# Nanobody loop changes against a Blastopirellula STAS/SEC14 protein

The target is a STAS/SEC14 domain-containing protein from Blastopirellula.

Target sequence: MVSQVDFTIEDDILVAKVSGVWRKPADSLATLQQILEKAEAEDLHQVLYLSEVTGSAPSTLEAHFLGERAAAILGPLVLGYVPVAEREAKLEESVRFITQVAQNRGLLSRQFADQTAARGWLSRQRAG

Starting nanobody, numbered sequentially along the chain: QVQLQESGGGLVQAGGSLRLSCTASGRIDLVYTMGWFRQAPGKEREFVATVRRVLGKTDYADSVKGRFTISRDNAKNTVYLQMNSLKPEDTAVYYCAAARGFRLRTVEEVGYWGQGTQVTVSS

Predicted structure:
Amino acid sequence: MVSQVDFTIEDDILVAKVSGVWRKPADSLATLQQILEKAEAEDLHQVLYLSEVTGSAPSTLEAHFLGERAAAILGPLVLGYVPVAEREAKLEESVRFITQVAQNRGLLSRQFADQTAARGWLSRQRAG
Amino acid sequence: QVQLQESGGGLVQAGGSLRLSCTASGRIDLVYTMGWFRQAPGKEREFVATVRRVLGKTDYADSVKGRFTISRDNAKNTVYLQMNSLKPEDTAVYYCAAARGFRLRTVEEVGYWGQGTQVTVSS
Repeated sequence: MVSQVDFTIEDDILVAKVSGVWRKPADSLATLQQILEKAEAEDLHQVLYLSEVTGSAPSTLEAHFLGERAAAILGPLVLGYVPVAEREAKLEESVRFITQVAQNRGLLSRQFADQTAARGWLSRQRAG
Repeated sequence: QVQLQESGGGLVQAGGSLRLSCTASGRIDLVYTMGWFRQAPGKEREFVATVRRVLGKTDYADSVKGRFTISRDNAKNTVYLQMNSLKPEDTAVYYCAAARGFRLRTVEEVGYWGQGTQVTVSS
């Protein structure tokens, strides 16, 4: 199934709402590239990533790869990740691992339970 | 953190060409925009050209448009500056520059500098 990304801009934050069914790393890479392209076009550095993605959890090897690629692709950005749909615990665990791998590679990113916390954090990173 | 190493500078006659290279090492994941600045004797360091990592967008100073071409090989973490139709006014120390952000047009936007390579264009 095809992943879809819908963008809005709120208070100089690029809001990326990602939906669809995850099946393979290429789905995630396409999403990451779209986010970077939009952020670059709008000259925005703060991204709120709202995930409604469902489907299989990536394997450990796939999750590590995705973490590395997320850091490489999104490096100039600050990323707040919020899961906004109920998902299997295994998928949520994989996202935590992906986030940790990306953080170890220098991506300024965090996972949050809700949008209010994510937006507050993103605003603080913009201020310095 | 991030180290930048330039090469390719030298002495060339006006109208000639040179190609500069700059290779990034270390935390290259922190390097999104790479480019070149230059500093002529008695002048401030000035922007020359930049290129972005993923989308490859380039930007040039007006004084070098049409004569200089910047390119990037991400597999080698290397940026190149092809300098054609060189003029004595292009004589300067050329510095590789890198930033995590999208913009790299002012000295204040630079996160990392190379040591510089001398380019001398004789009459």

All structures and binding effects described here are computed rather than measured.

## Binder position 32 and the surrounding loops

The first candidate combines Tyr32→Ser in the binder's CDR1, Leu55→Lys in CDR2 and Arg100→Tyr in CDR3. It is disfavored by the calculation relative to the reference, meaning the best design so far, here the starting nanobody. Neither molecule can be placed reliably on the target, so contacts cannot explain the loss, and the changes are dropped.

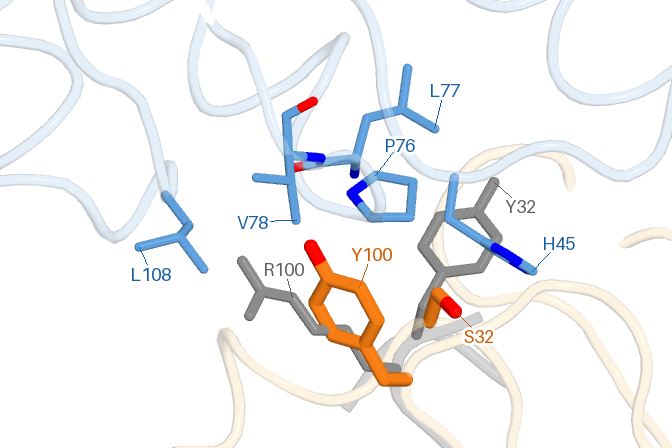
Arg100→Tyr and Tyr32→Ser near target His45, Pro76 and Leu108, with the old binder laid onto the new pose; old side chains are gray, new ones orange and target residues blue. Each close-up shows one of several predicted models, with close polar atoms joined by dashes; the discussion ignores those that don't recur across predictions.

Tyr32→Phe, made together with Val54→Pro and Leu55→Val in CDR2, is predicted to destabilize the complex. The set removes a hydroxyl, constrains the CDR2 backbone and shortens a hydrophobic side chain. With the binding geometry still uncertain, none of these can be singled out, and the reference stands.

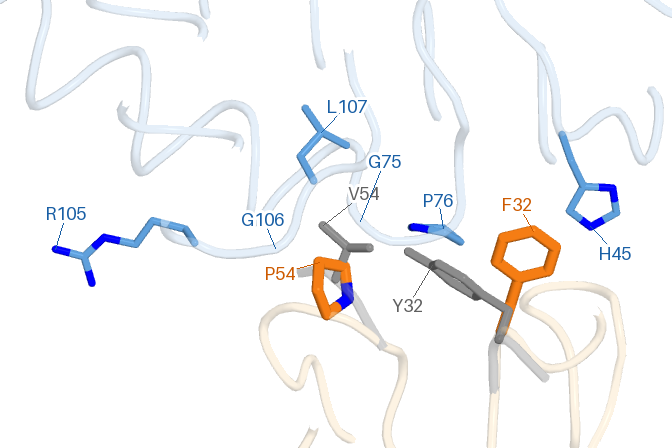
Tyr32→Phe and Val54→Pro with target His45, Pro76 and Arg105, the old binder superposed on the new pose.

For Leu55→His alone, the predicted effect is neutral. Position 55 seems to tolerate a polar ring in place of an aliphatic chain, but no dependable binding mode emerges and leucine is retained.

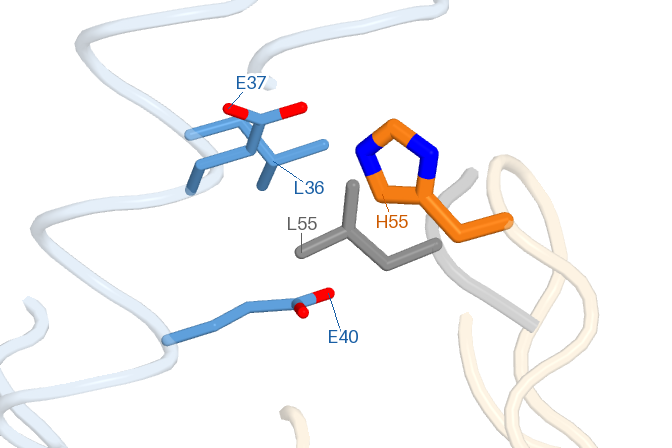
Leu55→His beside target Leu36, Glu37 and Glu40.

Two CDR1 changes, Leu30→Gln and Tyr32→Ile, are jointly disfavored. One makes a hydrophobic position polar, while the other exchanges an aromatic ring for a branched chain. The model is too uncertain to show which matters, and neither is kept.

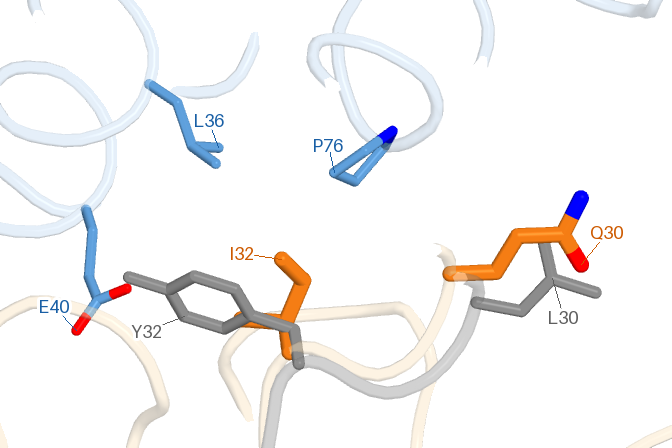
Tyr32→Ile and Leu30→Gln with target Leu36, Glu40 and Pro76, the old binder overlaid on the new pose.

When Arg27→Gln and Tyr32→Leu in CDR1 accompany Phe102→Tyr in CDR3, the predicted effect is negative. CDR1 gives up a charge and a ring as CDR3 gains a hydroxyl. No trustworthy contacts link these differences to the result, and the candidate is set aside.

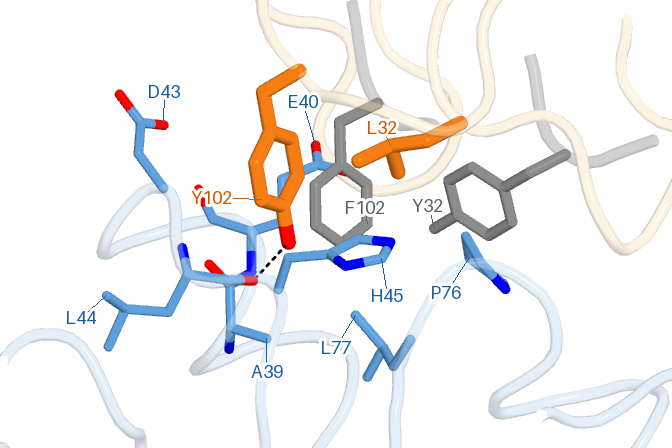
Phe102→Tyr and Tyr32→Leu near target Ala39, Glu40, His45 and Pro76.

Pairing Tyr32→Glu with Leu55→Gly is predicted to destabilize the complex. Both remove nonpolar surface, and glycine may also loosen CDR2, although without a settled orientation this remains conjecture. The starting nanobody is still the reference.

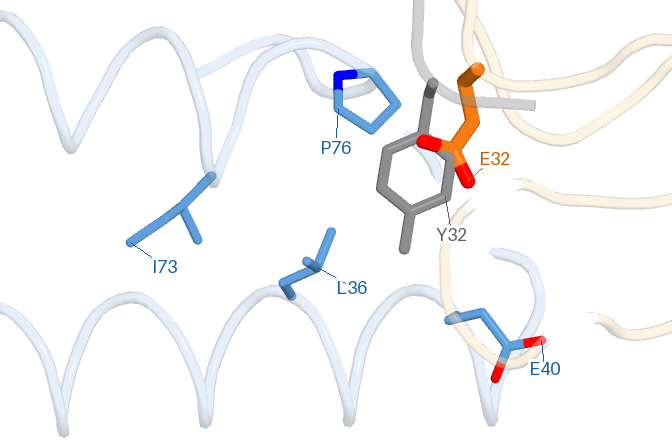
Tyr32→Glu with target Leu36, Glu40, Ile73 and Pro76.

## The middle of CDR3

Phe102→Arg, made on its own, is disfavored by the calculation and discarded. A flexible, charged side chain appears to serve less well here than a hydrophobic ring, though neither complex is defined well enough to identify its partners.

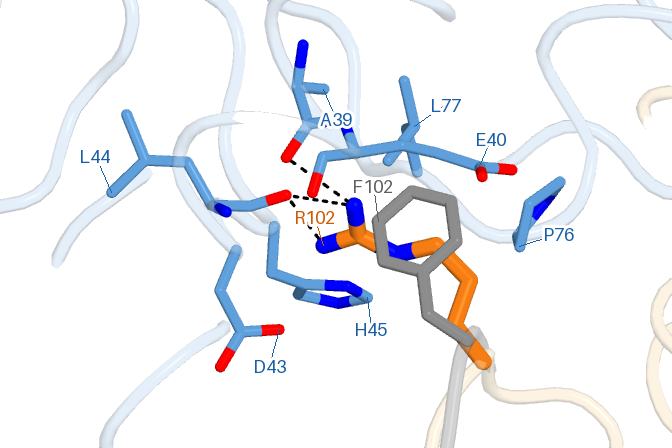
Phe102→Arg among target Glu40, Asp43, His45 and Leu77.

The predicted effect of Phe102→Lys is negative too. Contacts again offer no explanation, but the agreement between two basic residues suggests that positive charge does not make up for the lost ring. Phenylalanine stays.

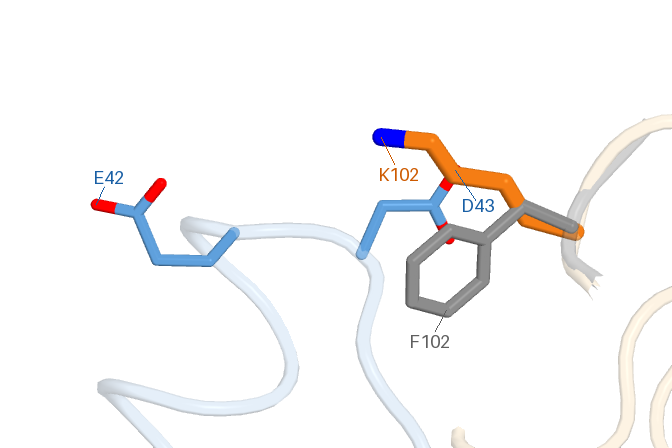
Phe102→Lys near target Glu42 and Asp43, the old binder superposed on the new pose.

Arg103→Tyr leaves predicted stability about the same. This candidate does take up a defined position, in which the tyrosine only grazes target Asp43 and His45. So marginal a contact plausibly adds little, and the change is not adopted.

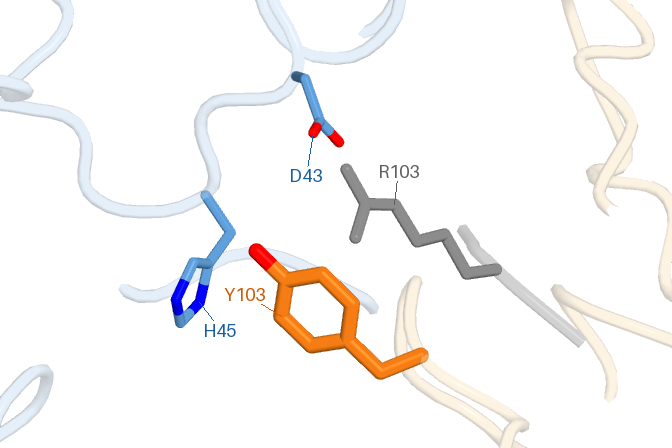
Arg103→Tyr beside target Asp43 and His45.

Arg100→Trp with Arg103→Lys is disfavored. The pair trades one CDR3 charge for a bulky ring while conserving the other. Its placement on the target is unresolved, leaving the cause open and the reference unchanged.

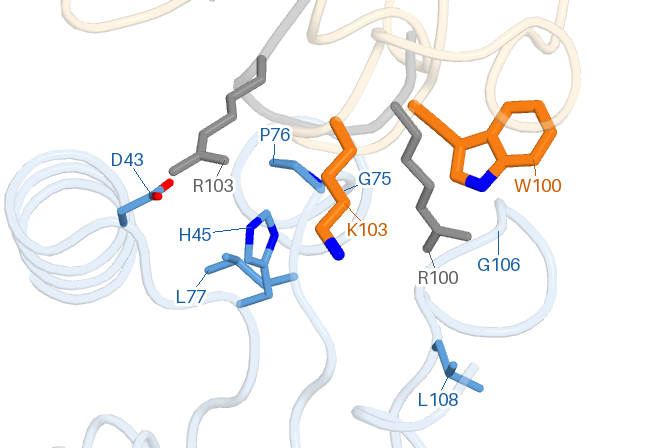
Arg100→Trp and Arg103→Lys with target Asp43, His45, Pro76 and Gly106.

## CDR1 and CDR3 at the target surface

Asp29→Trp in CDR1 is predicted to stabilize the complex greatly. Whereas the aspartate-bearing nanobody has no reliable binding mode, the tryptophan lies against Ala72 and Arg105, both in target helices, and forms a hydrogen bond to the backbone of that arginine. An indole can cover an alanine methyl group and the aliphatic stretch of an arginine while also offering a hydrogen-bond donor. A small carboxylate, costly to remove from water, cannot do the same, so Trp29 probably supplies an anchor that was missing. This candidate becomes the reference.

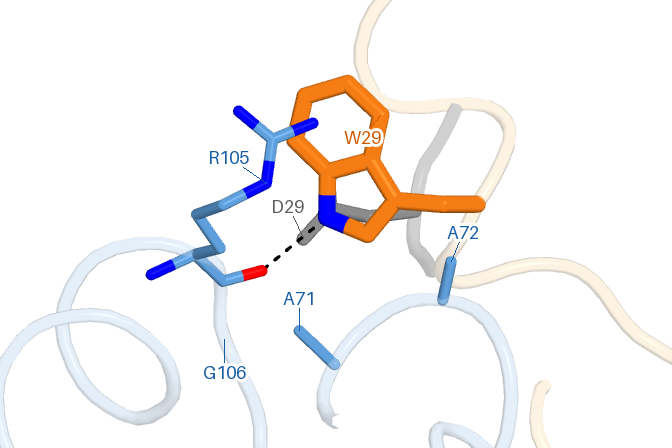
Asp29→Trp with target Ala71, Ala72, Arg105 and Gly106.

On this background, Phe102→Leu has a strongly negative predicted effect. In the reference, the ring sits among Leu36, Ala39 and Glu40 of a target helix and His45, Pro76 and Leu77 of the target's loops, while its backbone hydrogen-bonds to His45. With leucine, the binder no longer has a well-defined position. Hydrophobicity alone thus seems insufficient, and the breadth of a flat ring may be needed to span helix and loops. Phe102 is retained.

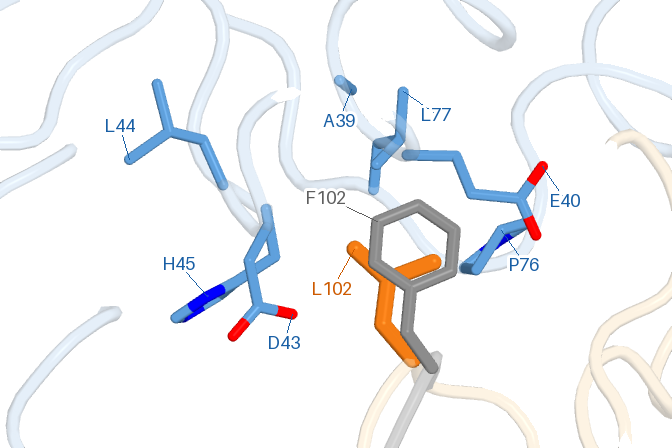
Phe102→Leu among target Ala39, Glu40, His45, Pro76 and Leu77.

The combination of Leu30→Asp and Arg103→Tyr is heavily disfavored. In the reference, binder Leu30 rests on target Gly106 and binder Arg103 forms a salt bridge with target Asp43; after the changes, the whole arrangement becomes uncertain. A carboxylate may be poorly suited to lying against the backbone at a glycine. The earlier neutrality of Arg103→Tyr also points toward position 30, but that comparison lacks Trp29 and cannot settle the matter. Both changes are dropped.

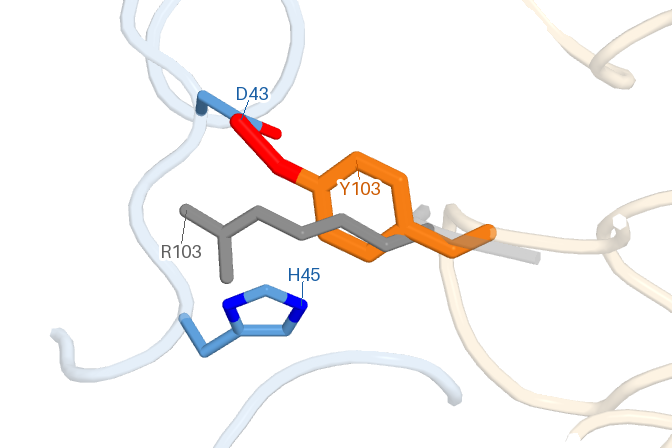
Arg103→Tyr shown with target Asp43 and His45.

## The loops facing target Leu36, Glu40 and His45

Leu55→Phe in CDR2 and Gly101→Trp in CDR3 are together favored by the calculation. Leucine at 55 contacts target Glu40, whereas phenylalanine lies on Leu36 and Glu37 of the same helix. Glycine at 101 only brushes target His45 and Pro76, whereas tryptophan packs against both. The larger side chains probably bury more surface, though their separate contributions are unknown. The salt bridge from binder Arg103 to target Asp43 disappears, suggesting that it is dispensable here. Both changes pass into the reference.

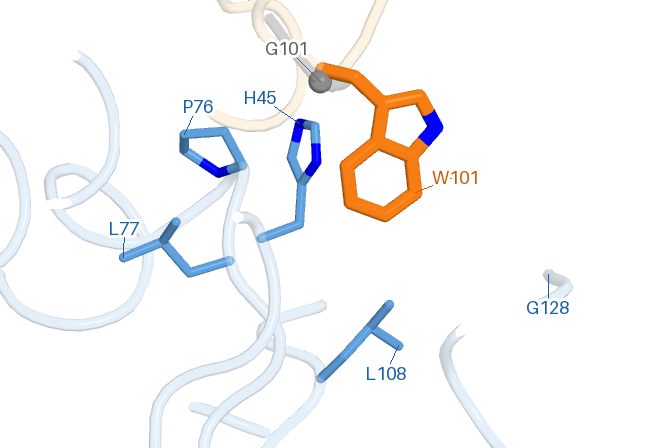
Gly101→Trp with target His45, Pro76, Leu77 and Leu108.

For Val54→Arg in CDR2 with Ala99→Gly in CDR3, the predicted effect is positive. Valine touches target Leu36; arginine preserves that contact and extends to target Gln33, packing against it and forming a hydrogen bond. A long aliphatic stem with a polar tip suits such neighboring nonpolar and polar groups. Binder position 99 makes no persistent target contact in either form, so the arginine is the likelier source of the gain, although glycine could act through the shape of CDR3. Both are carried forward.

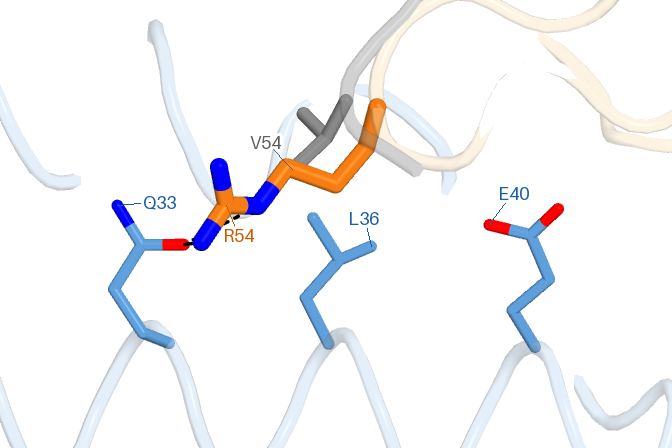
Val54→Arg beside target Gln33, Leu36 and Glu40.

A candidate carrying Phe55→Leu and Lys57→Ser in CDR2, along with Phe102→Leu, is predicted to destabilize the complex severely. In the reference, binder Phe55 meets target Glu37, binder Lys57 skims target Glu40, and binder Phe102 occupies its site between helix and loops. The candidate cannot be positioned with confidence. Given its earlier effect alone, Phe102→Leu could account for much of the loss, but the CDR2 changes may contribute. The reference is kept.

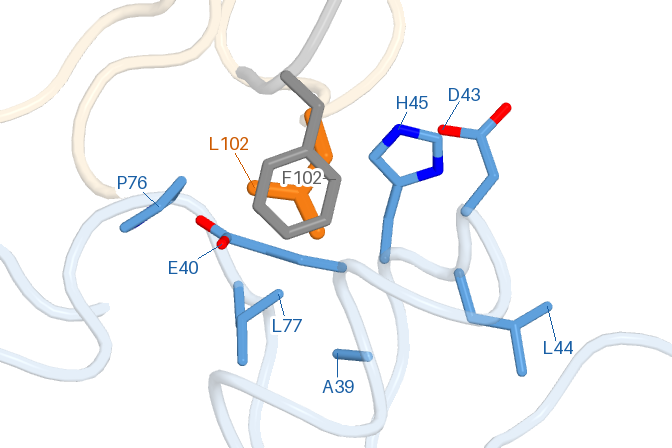
Phe102→Leu with target Ala39, Glu40, His45 and Leu77.

Tyr32→Glu in CDR1, Arg52→Leu in CDR2 and Trp101→Leu in CDR3 are favored as a set, and all enter the reference. Locally, contacts diminish. Binder Tyr32 touches target Leu36, Glu40 and Pro76 and hydrogen-bonds to Glu40, whereas glutamate keeps only Pro76. Leucine at 52 replaces a salt bridge to target Glu40 with simple packing. Tryptophan at 101 covers target His45, Pro76, Val78 and Leu108, of which leucine retains only His45.

These losses do not explain the gain, but the interface also shifts elsewhere. Binder Trp29 now reaches target Ala71, binder Leu30 meets target Gly75, and binder Arg54 hydrogen-bonds to the backbone of target Ala72. Meanwhile, binder Arg27, Arg53 and Arg100 lose hydrogen bonds to the target backbone at Arg105, Ala72 and Gly106, respectively. The smaller side chains may let the nanobody settle into a better overall fit, though no single change can be credited.

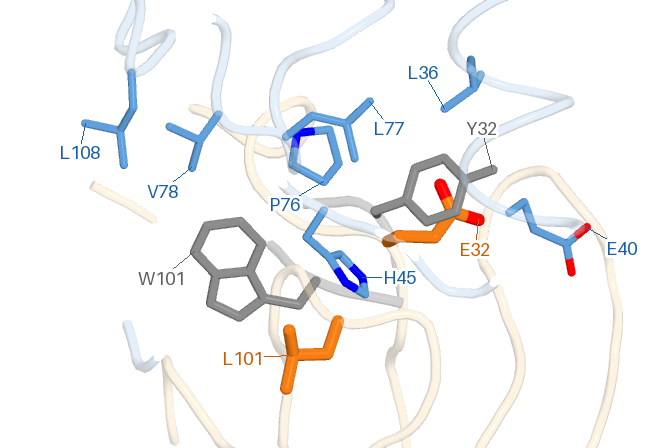
Trp101→Leu and Tyr32→Glu with target Leu36, Glu40, His45, Pro76 and Val78.

## The interface as a whole

The best design overall is strongly favored over the starting nanobody, and its modelled interface is well defined. It carries Asp29→Trp, Tyr32→Glu, Arg52→Leu, Val54→Arg, Leu55→Phe, Ala99→Gly and Gly101→Leu.

Final sequence: QVQLQESGGGLVQAGGSLRLSCTASGRIWLVETMGWFRQAPGKEREFVATVLRRFGKTDYADSVKGRFTISRDNAKNTVYLQMNSLKPEDTAVYYCAAGRLFRLRTVEEVGYWGQGTQVTVSS

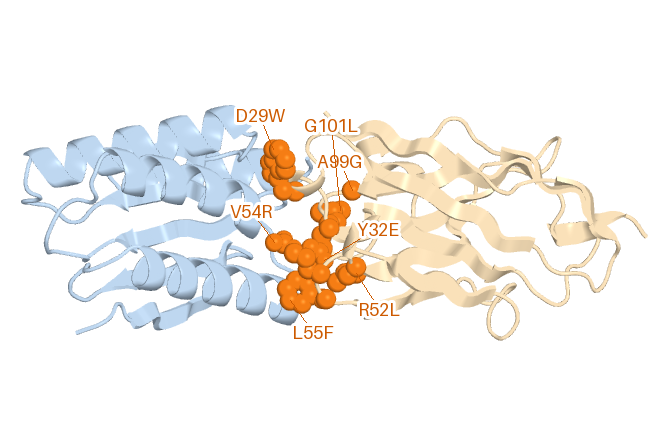
The whole final complex, with the target pale blue, the binder pale orange and side chains that differ from the start as orange spheres.

The predictions favor a binder built on two aromatic anchors. Tryptophan at 29 covers target Ala71, Ala72 and Arg105 and bonds to the target backbone; it is the only change that brings a predicted gain on its own. Phenylalanine at 102 fits against target Ala39, Glu40, His45 and Leu77, and every candidate that replaces it is disfavored.

Around these anchors, the calculation favors nonpolar packing combined with hydrogen bonds to the target's main chain, although the evidence here comes from grouped changes and modelled contacts. Binder Leu52 and Phe55 lie along the target helix bearing Leu36, Glu37 and Glu40, binder Leu30 covers target Gly75 and Gly106, and binder Leu101 meets target His45. Arginines at binder positions 27, 54 and 100 bond to the target backbone, the first at Asn104, the second at Ala72 and Ile73, and the third at Pro76.

The predictions argue against leucine or a basic residue at 102 and, less certainly, against aspartate at 30. They do not require salt bridges to target Glu40 or Asp43, nor the largest possible side chain at 101. Position 32 appears to depend on context, since glutamate there occurs in both a disfavored and a favored candidate. The favored approach is to secure Trp29 and Phe102, then choose surrounding side chains that pack well while leaving both rings seated.